The target is bacterial arsenate reductase.

Target sequence: MKQIYHLATCQTCKKALEFLNPGPEVEVIEIKSQGITADALDKMAEFAGSYEDLFSRRAQLYKKRGLAEQSLTEQDYRSLILEHYTFLKRPVVLTDTNVFAGHAKATLEAAKTALSQ

Starting binder: GYSENDFKRILRSLRRRLKKLDRLAKRYGKKSRRARRQIRRDKRYLRRVQRILDRNLRRINDELLEDLDEAVQDLIDLIEQLEQ

Nothing here comes from a binding experiment: both the structures and the outcomes are predictions.

The first candidate is N61L, and predicted affinity falls sharply. Binder Asn61 sits in the loop before helix 3 and only grazes target Lys64, yet with leucine there the binder cannot be placed reliably. So small a contact does not explain the loss; asparagine may instead help shape the turn. The starting design stays.

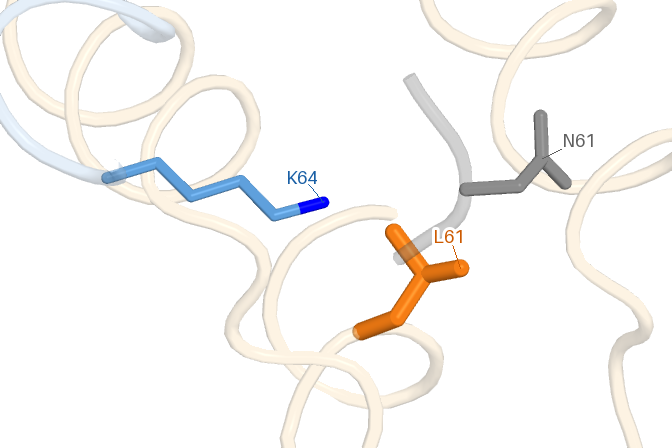
N61L laid onto the earlier pose near target Lys64, with the old side chain gray, the new one orange and the target blue. Throughout, dashed lines are the polar contacts of just the one model drawn; a bond that most other predictions lack is treated as absent in the text.

With D69S, predicted affinity rises sharply. Asp69, on binder helix 3, lies against target Ala59 and Gln60, hydrogen bonding to the Gln60 backbone and to Thr86. Serine keeps only the Gln60 contacts. Nearby, binder Glu70 trades its hydrogen bond to target Thr9 for a salt bridge with Arg90, and binder Gln73 loses a hydrogen bond to target Arg58. A small, neutral hydroxyl probably satisfies the target backbone without the cost of burying a charge. This becomes the best design so far.

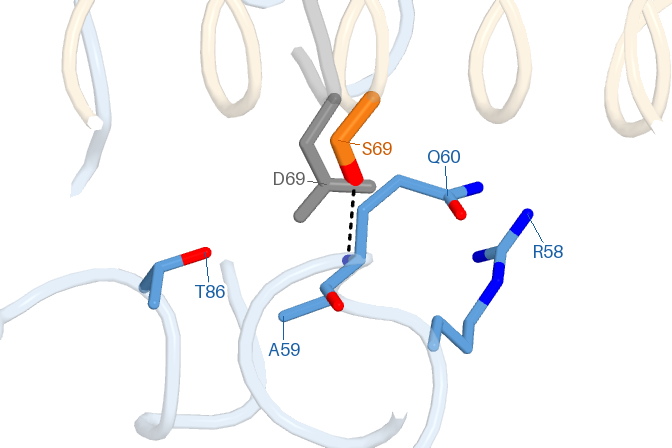
D69S with target Arg58, Ala59, Gln60 and Thr86.

L53Q + S69V is strongly disfavored by the calculation. Binder Leu53, on helix 2, and Ser69 both rest against target Gln60, and no dependable complex emerges once they are replaced. Valine is branched and has no hydroxyl, while glutamine makes a hydrophobic position polar. Either could be responsible, and neither is kept.

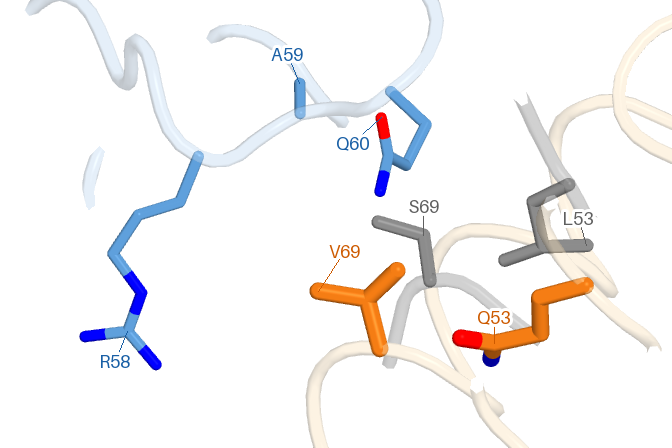
L53Q + S69V beside target Arg58, Ala59 and Gln60.

E70Y reduces predicted binding. Glu70 on binder helix 3 touches target Leu7 and pairs with Arg90. Tyrosine spreads across target Leu7, Tyr85, Thr86 and Arg90 and hydrogen bonds to Thr86. Other binder acids gain salt bridges to target Lys32 and Arg90, while the backbone of binder Gln73 loses its bond to target Arg58. The wider footprint apparently does not make up for removing the carboxylate, so Glu70 stays.

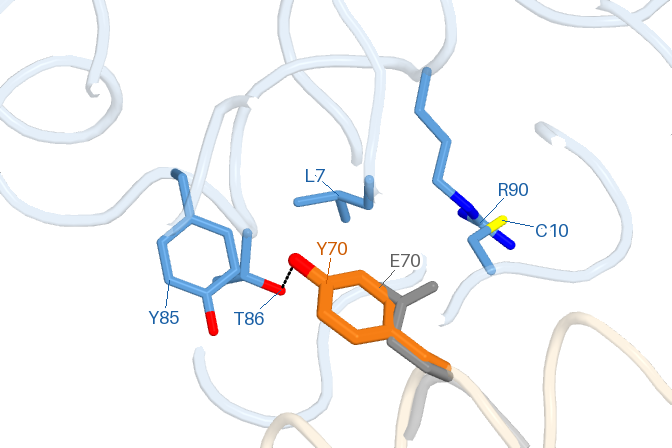
E70Y among target Leu7, Cys10, Tyr85, Thr86 and Arg90.

Next is S69L, for which predicted affinity falls steeply. Binder Ser69 hydrogen bonds to the backbone of target Gln60, whereas the leucine version has no trustworthy placement. Together with the aspartate and valine candidates, this suggests a tight spot suited to a small polar side chain. Serine is retained.

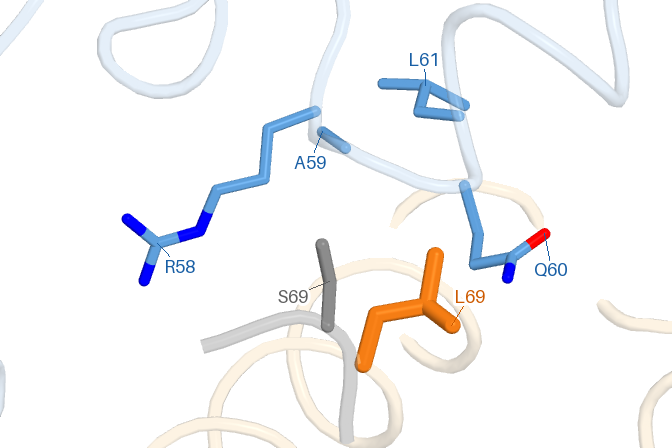
S69L with target Arg58, Ala59, Gln60 and Leu61.

The pair R58K + I76E improves predicted binding. Binder position 58, on helix 2, only brushes target Lys64 as either arginine or lysine. On helix 3, binder Ile76 hardly reaches target Arg58, but glutamate forms a salt bridge with it. That charge pair is the likelier explanation, although the swaps are not tested apart. Both are carried into the best design so far.

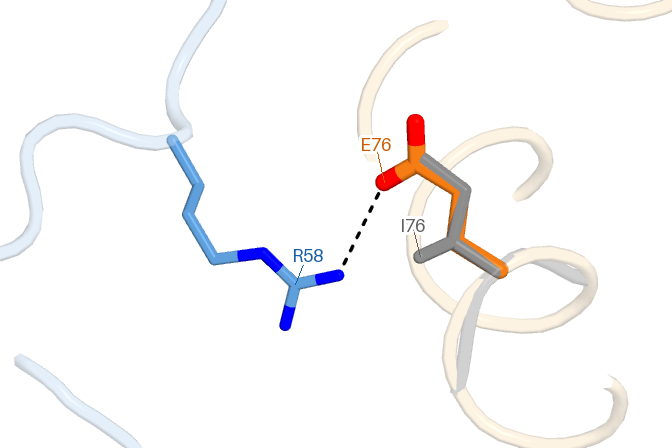
I76E next to target Arg58.

L65I is disfavored by the calculation. Leu65 on binder helix 3 lies against target Gln60 and Lys64; isoleucine holds only Gln60, and binder Glu66 loses its hydrogen bond to the backbone of target Leu61. Isoleucine is the same size but branches closer to the main chain, which may leave it short of the lysine's hydrocarbon stem. Leucine remains.

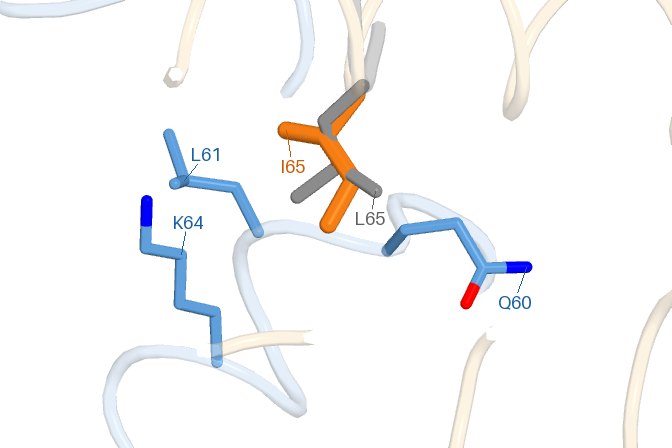
L65I with target Gln60, Leu61 and Lys64.

For D62W, predicted binding is greatly reduced. Asp62, at the start of binder helix 3, touches target Leu61 and forms a salt bridge with Lys64. With tryptophan the binder is modelled in a different orientation, the ring meeting target Thr12, Lys15, Ala16, His103 and Leu108. The bulky ring may fit the original site poorly, and the swap is dropped.

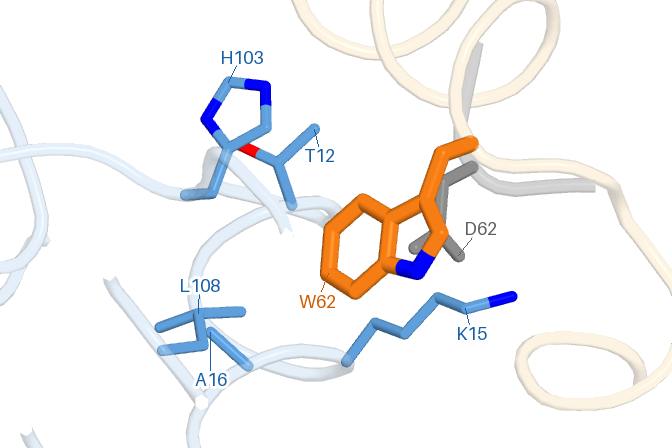
D62W, with the old binder laid onto the new pose, near target Thr12, Lys15, Ala16, His103 and Leu108.

D62M leaves predicted binding essentially unchanged. Methionine keeps the contact with target Leu61 but gives up the Lys64 salt bridge. The backbone hydrogen bond to that lysine passes from binder Ile60 to Leu57, and binder Glu66 moves from target Leu61 to His84 and Tyr85. The salt bridge thus seems dispensable when neighbors can compensate. With no clear gain, Asp62 stays.

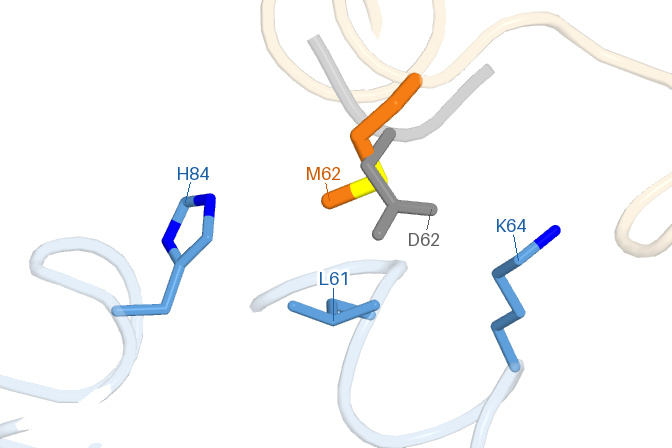
D62M alongside target Leu61, Lys64 and His84.

Predicted affinity falls a long way with L65Q + D74S. Binder Gln65 keeps leucine's contact with target Gln60 but not Lys64. Further along helix 3, binder Asp74 sits against target Cys10 and Gln11, hydrogen bonding to the Gln11 and Thr12 backbone and the Thr12 side chain; serine retains only the Gln11 backbone bond. Binder Lys26 also comes near the like-charged target Lys15. Separate patches are eroded at once, so the blame cannot be divided, and both swaps are set aside.

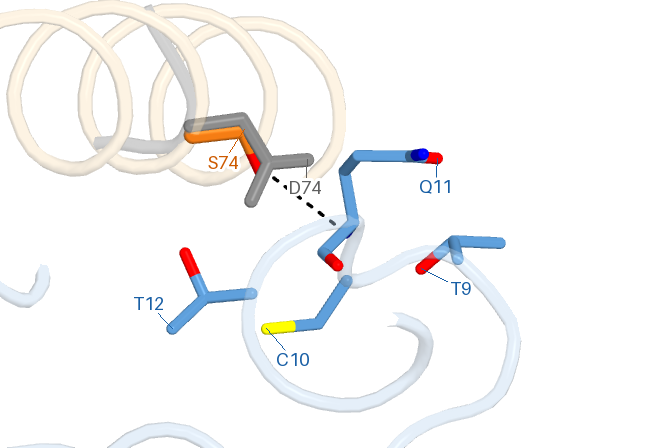
D74S with target Thr9, Cys10, Gln11 and Thr12.

The calculation disfavors L53V + D62S. Shorter side chains all but lose the contact of binder position 53 with target Gln60, and those of position 62 with target Leu61 and Lys64. Target Arg90 also exchanges its salt bridge to binder Glu70 for a hydrogen bond to Gln73. Lost reach at either position could account for the result, and the best design so far stands.

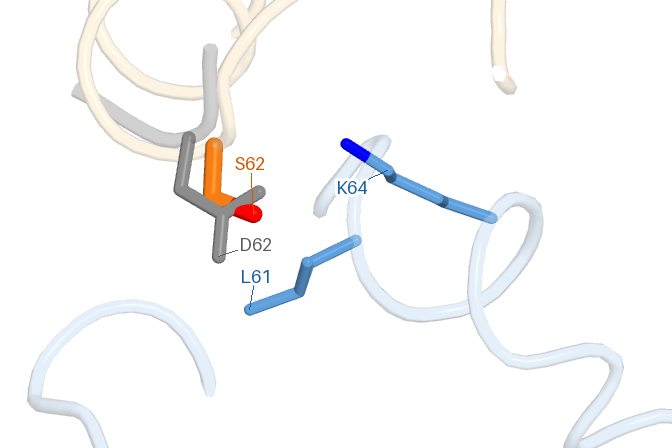
D62S near target Leu61 and Lys64.

L65E + E66Y reduces predicted binding severely. Before the swaps, binder Leu65 covers target Gln60 and Lys64, while its helix 3 neighbor Glu66 hydrogen bonds to target Thr86 and the Leu61 backbone. Afterwards no convincing bound arrangement is found. A charge at a packing position, a large ring in a polar network, or both may be at fault. Neither goes forward.

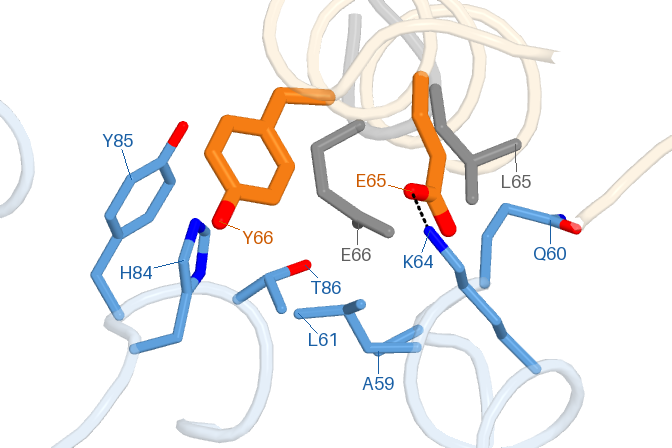
L65E + E66Y with target Ala59, Gln60, Leu61, Lys64, His84, Tyr85 and Thr86.

With Q73Y, predicted affinity falls sharply. Gln73 on binder helix 3 lies along target Arg58, with hydrogen bonds involving the backbone of each residue. Tyrosine still leans on the arginine but makes none of these bonds, and binder Asp74 loses its bond to the target Thr12 side chain. Packing alone seems a poor substitute here, so glutamine stays.

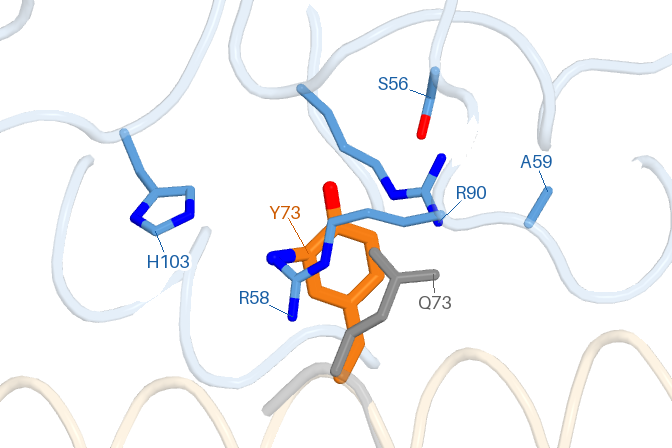
Q73Y amid target Ser56, Arg58, Ala59, Arg90 and His103.

K58S + Q73Y lowers predicted affinity, though less than Q73Y alone. Binder Tyr73 again lacks glutamine's hydrogen bonds, now resting on target Arg90 as well as Arg58. Binder Glu70 exchanges its salt bridge to target Arg90 for a bond to Thr9, and binder Gln81 reaches target Lys15. Binder Ser58, like the lysine, scarcely meets target Lys64, so its own contacts do not explain the milder loss. The pair is not adopted.

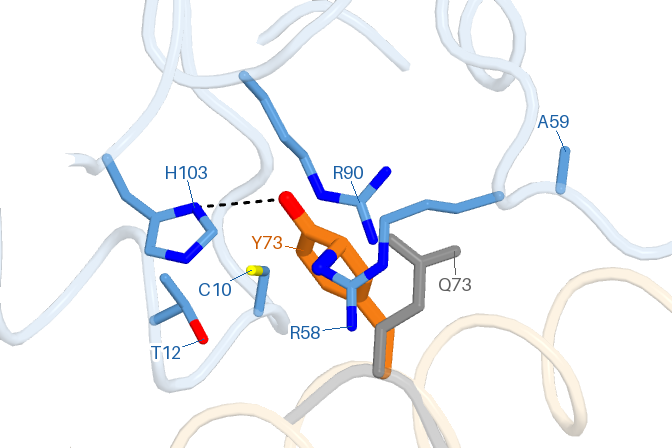
Q73Y with target Cys10, Thr12, Arg58, Ala59, Arg90 and His103.

L18Y is favored by the calculation. This position on binder helix 1 contacts target Gln11 with either side chain. The visible change is at binder Glu70, which gives up its salt bridge with target Arg90, settles against Thr9 and hydrogen bonds to Thr9 and the Cys10 backbone. The larger ring may seat the binder better against this target loop. Tyr18 joins the best design so far.

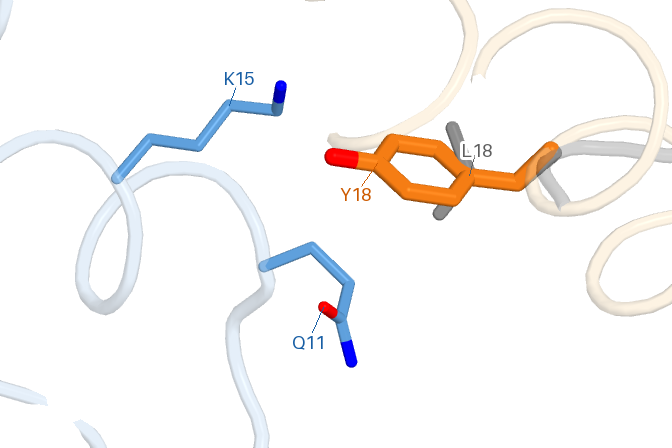
L18Y beside target Gln11 and Lys15.

Predicted affinity holds about level with Q73E. Binder Gln73 hydrogen bonds to the backbone of target Arg58; glutamate stays against that residue, bonds to it through its own backbone and forms salt bridges with target Arg58 and Arg90. Meanwhile binder Glu66 shifts from target Leu61 and Thr86 to His84 and Tyr85. The cost of stripping water from another charge may offset the new pairs. Gln73 is kept.

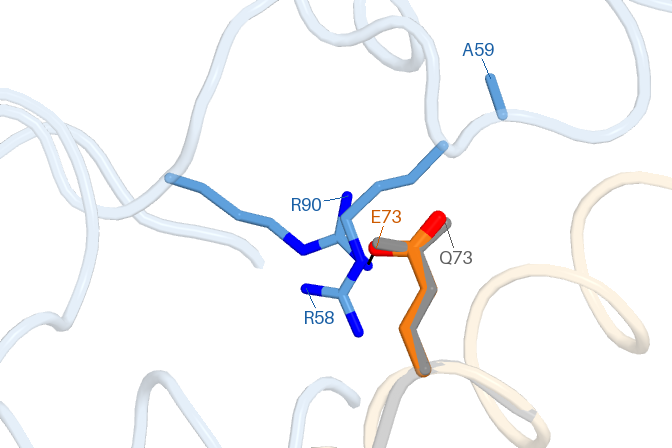
Q73E with target Arg58, Ala59 and Arg90.

D62E makes no appreciable difference to predicted binding. The longer acid still touches target Leu61 but pairs with target Arg65 instead of Lys64. Binder Leu57 gains a backbone bond to target Lys64, while binder Glu66 and Gln73 lose bonds to the target backbone. As with methionine, a flexible side chain that keeps the Leu61 contact appears to be tolerated. Asp62 remains.

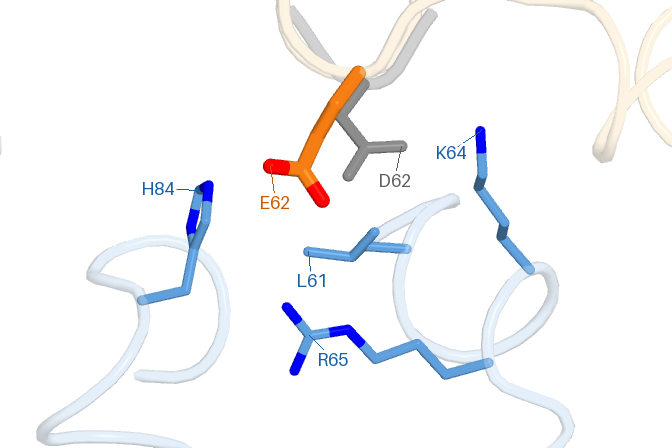
D62E near target Leu61, Lys64, Arg65 and His84.

With D74V, predicted binding is reduced. Valine preserves the packing against target Cys10 and Gln11 but cannot make aspartate's hydrogen bonds to Gln11 and Thr12. Binder Glu70 also leaves target Thr9 and Cys10 for Arg90. A target helix begins around Gln11, and aspartate probably caps its exposed backbone NH groups, which a hydrocarbon cannot do. The swap is not kept.

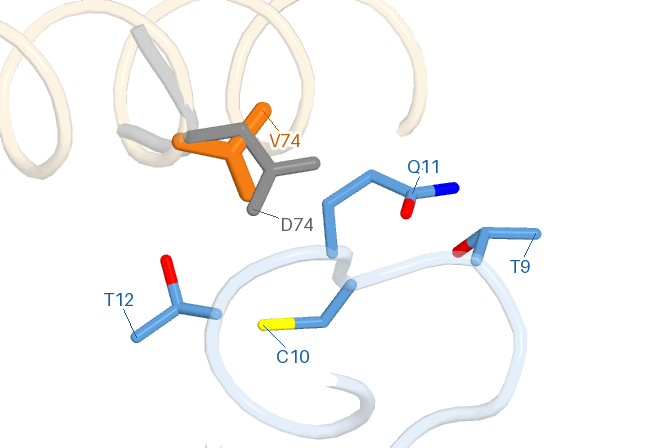
D74V against target Thr9, Cys10, Gln11 and Thr12.

The best design overall carries L18Y + R58K + D69S + I76E. Its predicted binding is greatly improved over the start, and its interface is modelled with confidence.

Final binder: GYSENDFKRILRSLRRRYKKLDRLAKRYGKKSRRARRQIRRDKRYLRRVQRILDRNLKRINDELLEDLSEAVQDLEDLIEQLEQ

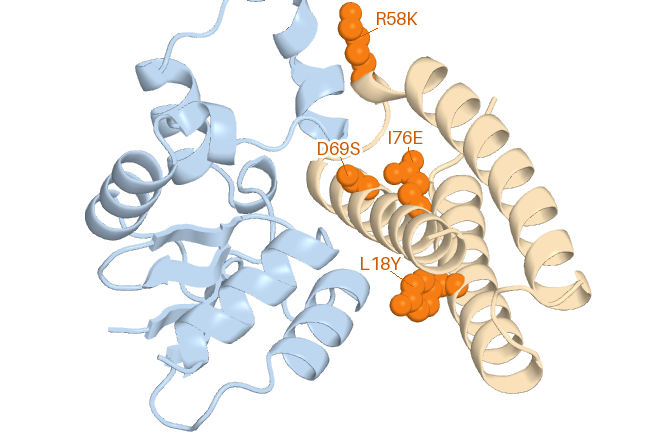
The whole final complex, with the target pale blue, the binder pale orange and side chains that differ from the start as orange spheres.

The predictions favor a binder whose helix 3 offers a largely acidic face that hydrogen bonds to the target's backbone. Binder Glu70 and Asp74 engage the target stretch from Thr9 to Thr12, binder Glu76 and Asp77 pair with target Arg58, and binder Glu66 bonds to target Leu61 and Thr86. Within that face, position 69 does best with small, neutral serine against target Gln60, while position 73 accepts glutamine or glutamate.

Around this polar core, the calculation prefers leucine at binder position 65, spanning target Gln60 and Lys64, and tyrosine over leucine at 18, beside target Gln11. Binder Leu53 looks worth keeping, though it is only changed alongside other swaps. Position 62 takes aspartate, glutamate or methionine, each of which reaches target Leu61.

The predictions argue against aspartate or leucine at binder position 69, tyrosine at 70 or 73, tryptophan at 62, leucine in place of the loop's Asn61, and removing the carboxylate at 74. Along helix 3, trading a hydrogen-bonding side chain for hydrophobic bulk never improves predicted affinity in this series.